The target was a DUF1722 domain-containing protein.

Target sequence: MNQREAQQEWARWKYYVMARSQAEYLSLRQLFSGNQWDEEKEKSFVASLQRIQKLPANPKAMRNAYEHVWGYYKKQATSDERATFYQKLTAISETKDEALAYLRYLNEKYPNQYLTDSKLFT

Starting minibinder sequence: QNYNEEFLKNDPDFQLWFPAFKRYVKKHGDKRYIGLSEEELFKAFAVLYVKKPEASFDKYVRAD

Computed backbone of the complex, before any changes:
Amino acid sequence: MNQREAQQEWARWKYYVMARSQAEYLSLRQLFSGNQWDEEKEKSFVASLQRIQKLPANPKAMRNAYEHVWGYYKKQATSDERATFYQKLTAISETKDEALAYLRYLNEKYPNQYLTDSKLFT
Amino acid sequence: QNYNEEFLKNDPDFQLWFPAFKRYVKKHGDKRYIGLSEEELFKAFAVLYVKKPEASFDKYVRAD
């Protein structure tokens, strides 16, 4: 997998990763944005994605990631939509998440192709 | 060397946050960045983007 292909795959996974672990997100961002791409980075990226998909729910990481993604909509969203998003965001627990579905709704109303293709929404 | 310029220039998050960083440093007159060219500001922010967790940028990159 060359750098261009890996960057496209990272774009699909980055917010999923951020919602599972802020530390893993930072590590992979540094992997991609630091030094030149090589075969060892590819192996690390693939292995990390497999490991990250097995992580348990993390409400703190979920709130961080969802608020970051909300930033793509906040200029277009109504004040009612903002209030609804933050109500659902603060209510996140290990067993409750209504905020992700609300972000999907916002993306249907205010489409952003970068987010439409994200593993966070799919 | 300390950052992958091709990756950063094609990263939508970087494309969003770098202009916000530029506006912030101009507004606050940060002496570390006063008088820097566009290219010098890019290099400075690229180093931060590679090294810092997202929360460390709140004053530089999350405008409004």
């Amino acid at each position: 997998m060359n750098q261009r292909e890996a960057q496209q795959e990272w774009a699909r996974w980055k917010y999923y990763v951020m919602a599972r672990s802020q530390a893993e997100y930072l590590s992979l961002r540094q992997l991609f944005s630091g030094n030149q791409w090589d075969e060892e980075k590819e192996k690390s990226f693939v292995a990390s994605l497999q490991r990250i998909q097995k992580l348990p729910a993390n409400p703190k990481a979920m709130r961080n990631a969802y608020e970051h993604v909300w930033g793509y909509y906040k200029k277009q969203a109504t004040s009612d939509e903002r209030a609804t998003f933050y109500q659902k965001l603060t209510a996140i627990s290990e067993t409750k998440d209504e905020a992700l579905a609300y972000l999907r709704y916002l993306n249907e109303k205010y489409p952003n192709q970068y987010l439409t293709d994200s593993k966070l929404f799919t | 060397q300390n950052y992958n310029e091709e990756f950063l220039k094609n990263d939508p998050d970087f494309q969003l946050w770098f202009p916000a960083f530029k506006r912030y440093v101009k507004k606050h007159g940060d002496k570390r960045y006063i008088g820097l060219s566009e290219e010098e500001l890019f290099k400075a922010f690229a180093v931060l983007y590679v090294k810092k967790p997202e929360a460390s940028f709140d004053k530089y990159v999350r405008a409004d």

All structures and outcomes below were computed rather than measured, so every effect on binding is a prediction.

## Mutant 1

When leucine 8 was changed to arginine and tyrosine 49 to leucine, the binder was predicted to bind far less strongly than the parent sequence, here the starting design. Leu8, in binder helix 1, had rested against target Ser33. Tyr49, in helix 3, had packed against target Arg29 and formed a backbone hydrogen bond with it. The mutant could not be placed reliably on the target, so its contacts were unknown, and neither substitution could be blamed alone.

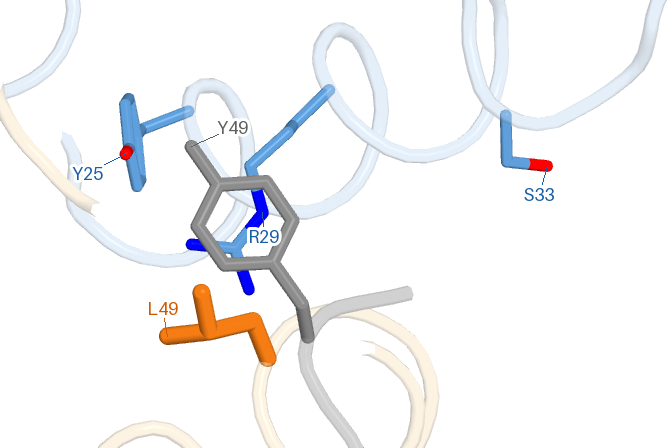
Tyrosine 49 to leucine, with the old side chain in gray, the new one in orange, and target Tyr25, Arg29 and Ser33 in blue. Dashes in these pictures mark polar contacts in a single prediction; only those that persist from model to model count as bonds in the text.

## Mutant 2

The effect of changing glutamate 6 and asparagine 10 to histidine was to reduce predicted binding. Both lay in binder helix 1, where Glu6 had grazed target Gln3 and Asn10 had made a backbone hydrogen bond to target Gln7. No dependable model of the complex emerged to show what the histidines did.

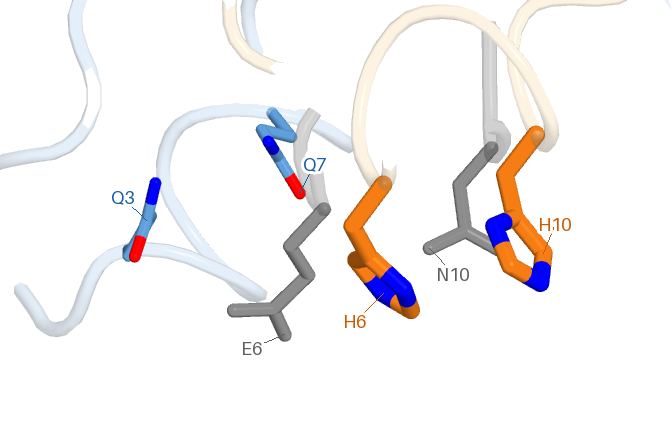
Glutamate 6 to histidine and asparagine 10 to histidine, with target Gln3 and Gln7.

## Mutant 3

The substitutions phenylalanine 7 to leucine and arginine 23 to alanine together reduced predicted affinity. Binder Phe7 had nestled against target Gln7, Trp10, Phe32 and Ser33, whereas Arg23, in binder helix 2, had no consistent partner. Leucine may have covered this partly aromatic patch less well than a ring, but the mutant's placement was uncertain and the substitutions were not separated.

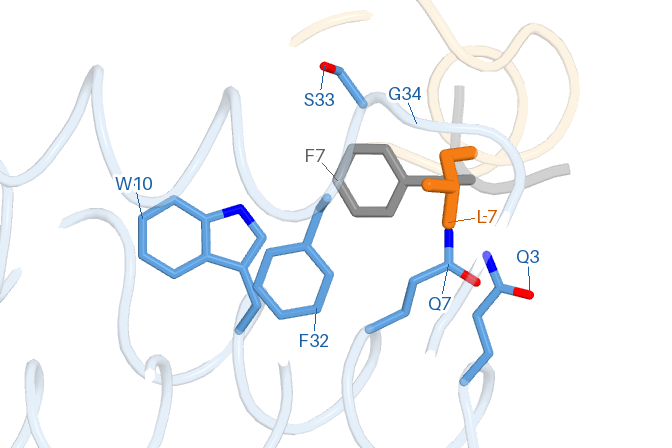
Phenylalanine 7 to leucine, with target Gln7, Trp10, Phe32 and Ser33.

## Mutant 4

Asparagine 10 to histidine was next considered alone. Relative to the parent sequence, predicted affinity was lowered, so this substitution could have been enough to account for mutant 2. The binder's asparagine had formed a backbone hydrogen bond with target Gln7. A bulkier ring may have disturbed that arrangement, although there was no reliable bound structure to confirm it.

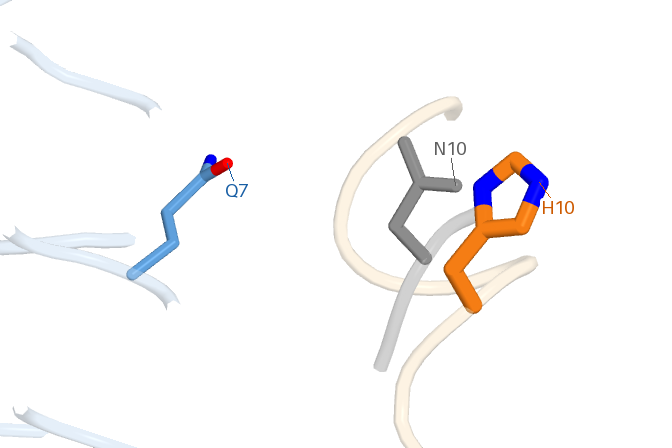
Asparagine 10 to histidine, with target Gln7.

## Mutant 5

Benchmarked against the parent sequence, the mutant combining glutamate 54 to aspartate with aspartate 64 to glutamine ranked lower for predicted binding. Glu54, in binder helix 4, had lain against target Met18 and His68, while the binder's terminal Asp64 had no persistent contact. Aspartate keeps the charge of glutamate but has a shorter reach. That may have mattered at position 54, but the paired change and an uncertain binding geometry left the cause open.

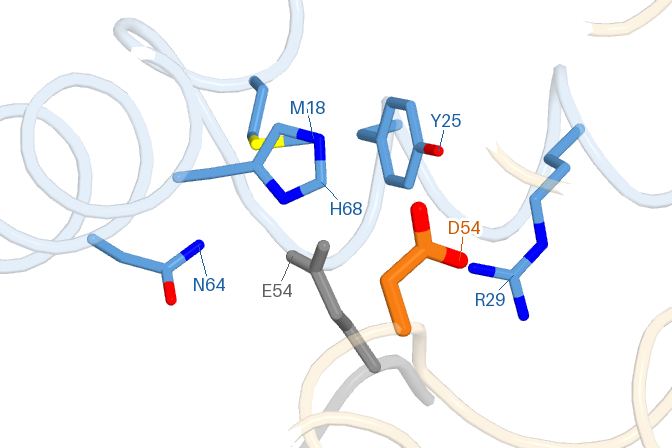
Glutamate 54 to aspartate, overlaid on the parent's pose, with target Met18, Asn64 and His68.

## Mutant 6

For asparagine 2 to glutamate with tryptophan 17 to glutamate, computed binding was far better than for the parent sequence. Asn2, in the binder's N-terminal loop, had brushed target Ser33, Gly34 and Asn35, and Glu2 brushed only Ser33. Trp17, in binder helix 2, had packed against target His68, which Glu17 scarcely reached.

The gains appeared elsewhere. Binder Pro12 and Asp13 formed backbone hydrogen bonds to target Tyr72, and Asp13 also bonded to target Tyr114. Meanwhile, binder Asn4 lost its hydrogen bond to target Gln3 and its packing against Ser33, and binder Asn10 lost its bond to target Gln7. Removing the bulky tryptophan may have let helix 2 settle against the target's tyrosines, though neither substitution was tested alone. Both were carried forward in the new parent sequence.

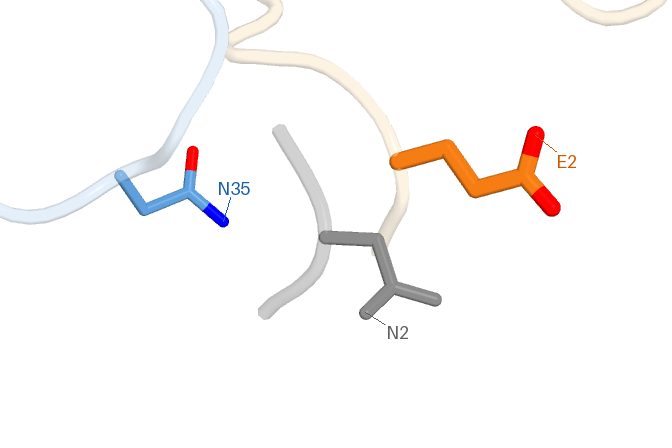
Asparagine 2 to glutamate, with target Asn35.

## Mutant 7

With glutamine 1 changed to arginine and arginine 23 to valine, the binder was expected to bind far less strongly than the new parent sequence. Binder Gln1 had only skimmed target Asn35, and binder Arg23 had sat near the similarly charged target Lys75. Removing that repulsion might have been expected to help, so the old contacts did not explain the result, and the new ones could not be established. Valine's low helix propensity was one possible cause.

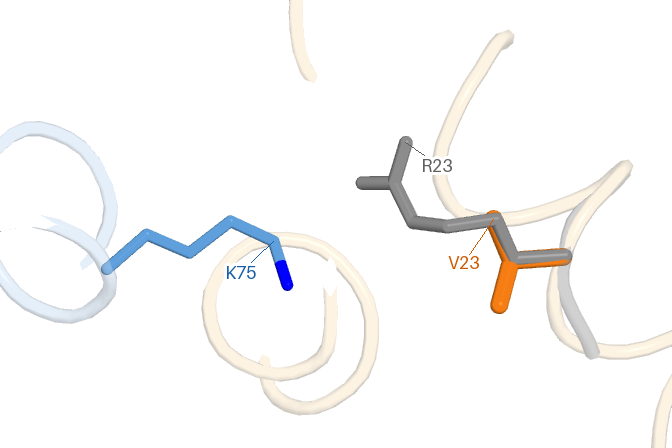
Arginine 23 to valine, overlaid on the parent's pose, with target Lys75.

## Mutant 8

Changing leucine 16 to tyrosine sharply reduced predicted binding. Leu16, in binder helix 2, had packed against target Gly71 and Tyr72. Tyrosine kept this packing and added a hydrogen bond to the Gly71 backbone, and binder Asp13 came to rest on target Tyr15. However, binder Pro12 and Asp13 lost their backbone bonds to target Tyr72, and binder Glu54 lost a hydrogen bond to target His68. The large ring apparently gained its own bond at the expense of others.

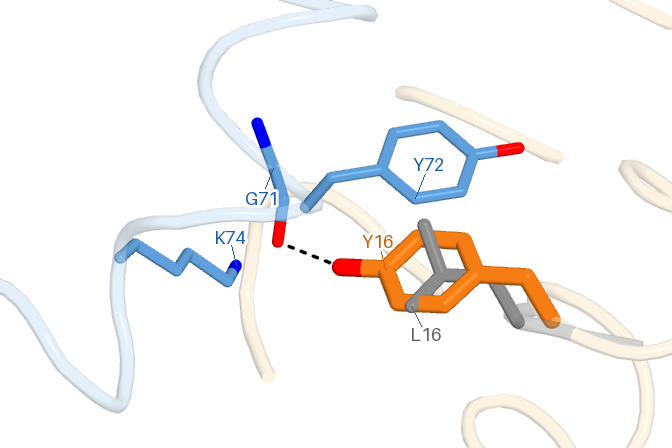
Leucine 16 to tyrosine, with target Gly71, Tyr72 and Lys74.

## Mutant 9

The substitutions phenylalanine 7 to leucine and valine 50 to tyrosine greatly reduced modelled affinity. Binder Leu7 still touched target Gln7 but no longer reached Phe32. Val50, in binder helix 3, had made only glancing contact with target Arg29 and Ser33, whereas Tyr50 packed against both and against Phe32.

The binder also shifted. Its Asp13 gained contacts with target Tyr15 and His68, and its Glu17 formed a salt bridge with target Arg29. In exchange, Asp13 lost its hydrogen bond to target Tyr114, and binder Glu54 parted from target Gln22 and Asn64. The larger residue at position 50 may have pushed the binder into a less favorable orientation, but its effect was not isolated.

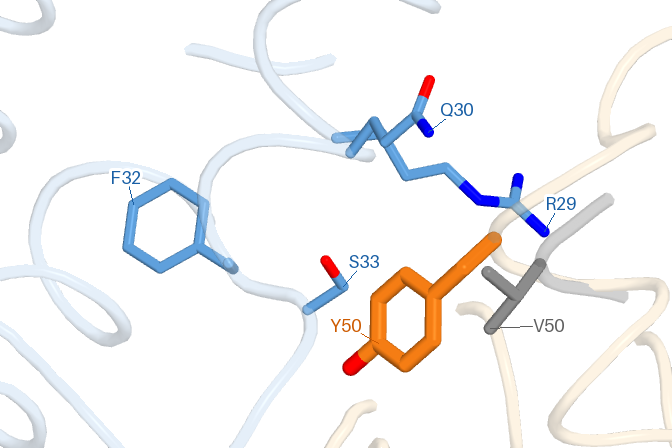
Valine 50 to tyrosine, with target Arg29, Gln30, Phe32 and Ser33.

## Mutant 10

Leucine 16 to histidine was considered next. Relative to the parent sequence, predicted affinity was raised. Binder His16 kept the packing against target Tyr72 and replaced leucine's packing against Gly71 with a hydrogen bond to its backbone. Binder Asn10 regained its bond to target Gln7, and binder Asp13 packed against target Tyr15 while losing its backbone bond to Tyr72.

Tyrosine had also bonded to Gly71, so that bond alone could not explain the gain. The smaller histidine probably supplied it with less disruption, since the bond between binder Pro12 and target Tyr72 survived. This mutant became the parent sequence.

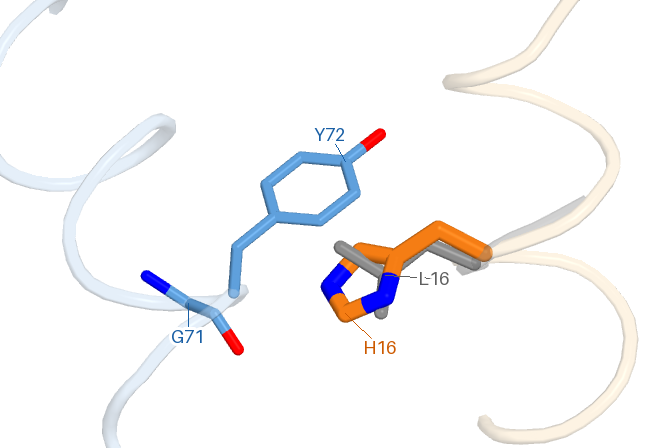
Leucine 16 to histidine, with target Gly71 and Tyr72.

## Mutant 11

Compared with the updated parent sequence, the phenylalanine 7 to tyrosine mutant ranked about equally for predicted binding. Binder Tyr7 still packed against target Gln7 but not Phe32, and the backbone hydrogen bonds from binder positions 7 and 10 to Gln7 disappeared. These contacts therefore seemed dispensable in this setting. The substitution was not carried forward.

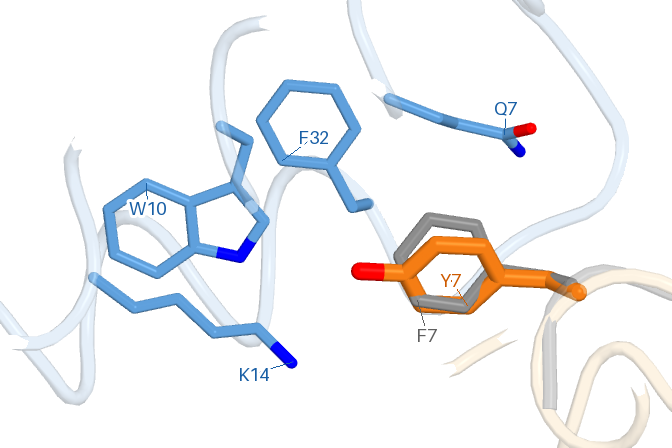
Phenylalanine 7 to tyrosine, with target Gln7, Trp10, Lys14 and Phe32.

## Mutant 12

For aspartate 11 to histidine, computed binding was far worse than for the parent sequence. Asp11, in the loop between binder helices 1 and 2, had formed a salt bridge with target Lys14. Histidine offers no negative charge to pair with lysine, which was the likely cause, although the mutant yielded no trustworthy complex to inspect.

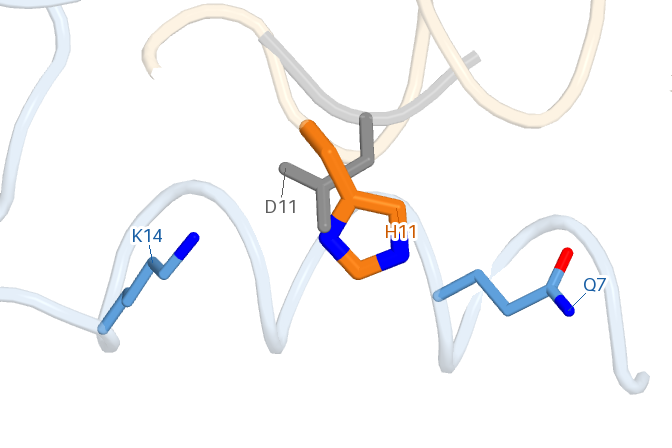
Aspartate 11 to histidine, with target Gln7 and Lys14.

## Mutant 13

When histidine 16 was changed to tyrosine and aspartate 64 to glutamate, the binder was predicted to bind much less strongly. Binder Tyr16 reproduced histidine's contacts with target Gly71 and Tyr72. Binder Glu64 kept the salt bridge that Asp64 by then made with target Lys75 and packed against that lysine, but lost a backbone hydrogen bond to Lys74. The bonds from binder Asn10 to target Gln7 and from binder Pro12 to target Tyr72 also broke. The latter loss echoed mutant 8 and pointed to tyrosine, without excluding a contribution from Glu64.

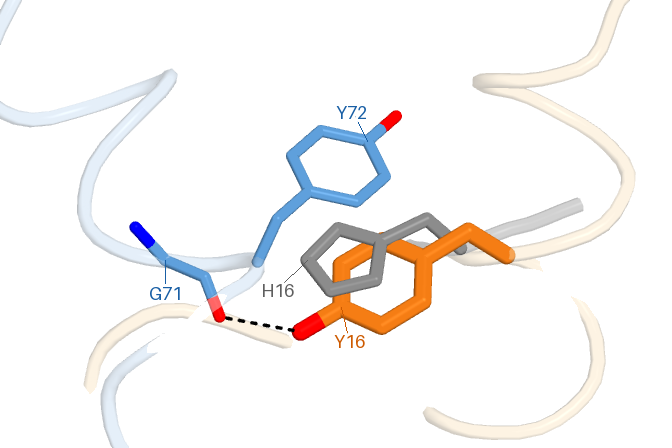
Histidine 16 to tyrosine, with target Gly71 and Tyr72.

## Mutant 14

The joint effect of proline 12 to methionine and valine 50 to glutamate was a steep fall in predicted binding. Met12, at the start of binder helix 2, preserved proline's backbone bond to target Tyr72 and its packing against Tyr114. Binder Glu50 turned valine's marginal contacts into a salt bridge with target Arg29 and packing against Ser33. Yet the binder moved. Its Phe7 and Glu54 reached target Trp10 and Leu26, respectively, while its Asp13 left target Tyr114 and Glu54 lost its bond to target Asn64. The new contacts apparently did not make up for the displacement.

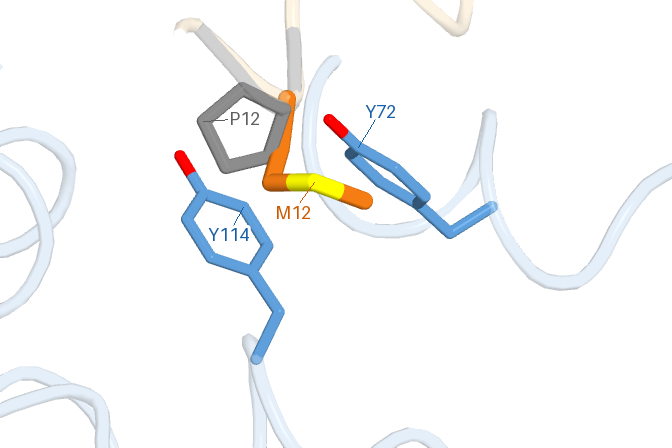
Proline 12 to methionine, with target Tyr72 and Tyr114.

## Mutant 15

The valine 50 to glutamate substitution alone greatly reduced predicted affinity, so the outcome of mutant 14 could not be pinned on methionine. Here binder Glu50, like valine, only grazed target Arg29 and Ser33, and binder Asp64 lost its backbone bond to target Lys74. These modest changes did not explain so large a drop. One possibility was that the carboxylate was partly shielded from water without adequate compensation.

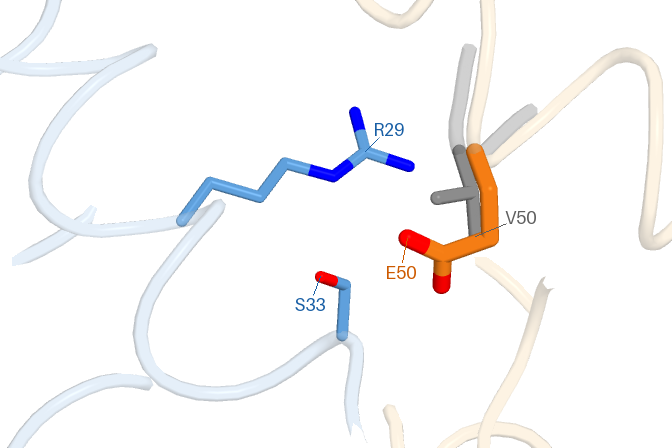
Valine 50 to glutamate, with target Arg29 and Ser33.

## Mutant 16

Phenylalanine 7 to tyrosine was considered together with lysine 43 to glutamate. Relative to the parent sequence, predicted affinity was essentially unchanged. As in mutant 11, binder Tyr7 retained only its packing against target Gln7, and binder Asn10 lost its bond to that residue. Position 43, in binder helix 3, made no lasting target contact with either side chain, which probably explained why the charge reversal was tolerated. Neither substitution was kept.

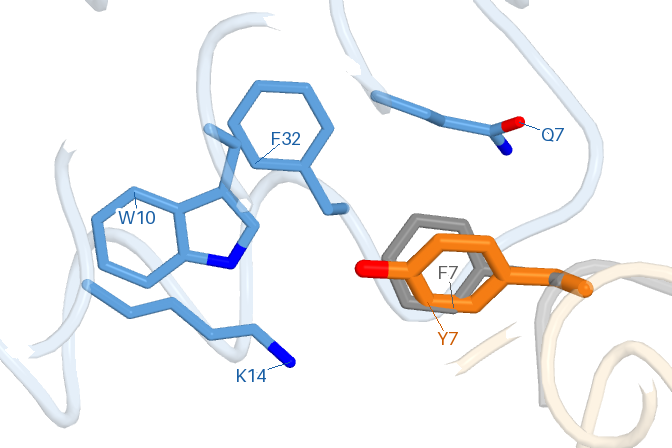
Phenylalanine 7 to tyrosine, shown beside target Gln7, Trp10, Lys14 and Phe32.

## Resulting design

The best design was mutant 10, which carried asparagine 2 to glutamate, leucine 16 to histidine and tryptophan 17 to glutamate. It was predicted to bind far better than the starting design, and its interface was modelled with confidence.

Final sequence: QEYNEEFLKNDPDFQHEFPAFKRYVKKHGDKRYIGLSEEELFKAFAVLYVKKPEASFDKYVRAD

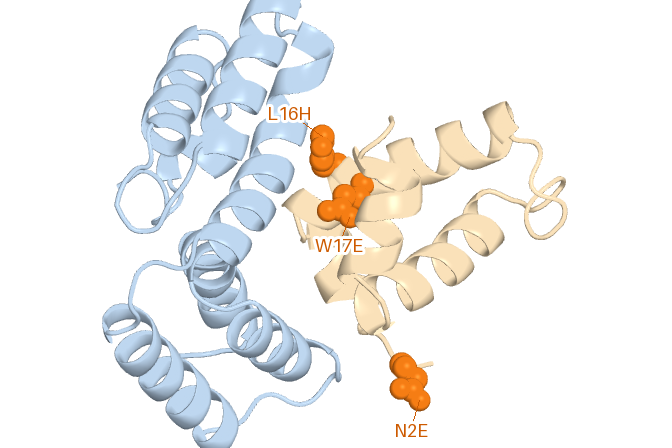
The whole final complex, with the target in pale blue, the binder in pale orange and the side chains that differ from the start as orange spheres.

## What the predictions favored

The predictions favored an interface centered on binder positions 11 to 16. Acidic side chains at 11 and 13 paired with target Lys14, and Asp13 also hydrogen-bonded to target Tyr15, Tyr72 and Tyr114. Binder Pro12 packed against Tyr114 and made a backbone bond to Tyr72. At position 16, histidine, a compact ring able to bond to the backbone of target Gly71, was preferred to leucine. Glutamates at 2 and 17 were favored as a pair, despite making little direct contact.

On one side, binder Asn4 bonded to target Ser33, Gly34 and Asn35, and binder Asn10 to target Gln7. Position 7 accepted phenylalanine or tyrosine, while leucine appeared only in unfavorable double mutants. Elsewhere, binder Tyr49 and Pro53 met target Arg29, Glu54 met target Gln22 and Asn64, and Phe57 covered target His68. Binder Arg62 and Asp64 supplied complementary charges for target Glu67 and Lys75, though none of these positions was varied alone.

The predictions argued against histidine at binder position 10 or 11, tyrosine at 16 and glutamate at 50, where the small, nonpolar valine remained the best residue tried. More generally, an added hydrogen bond or salt bridge was not enough to improve predicted binding, and it often came with losses in the network around target Tyr72 and Tyr114.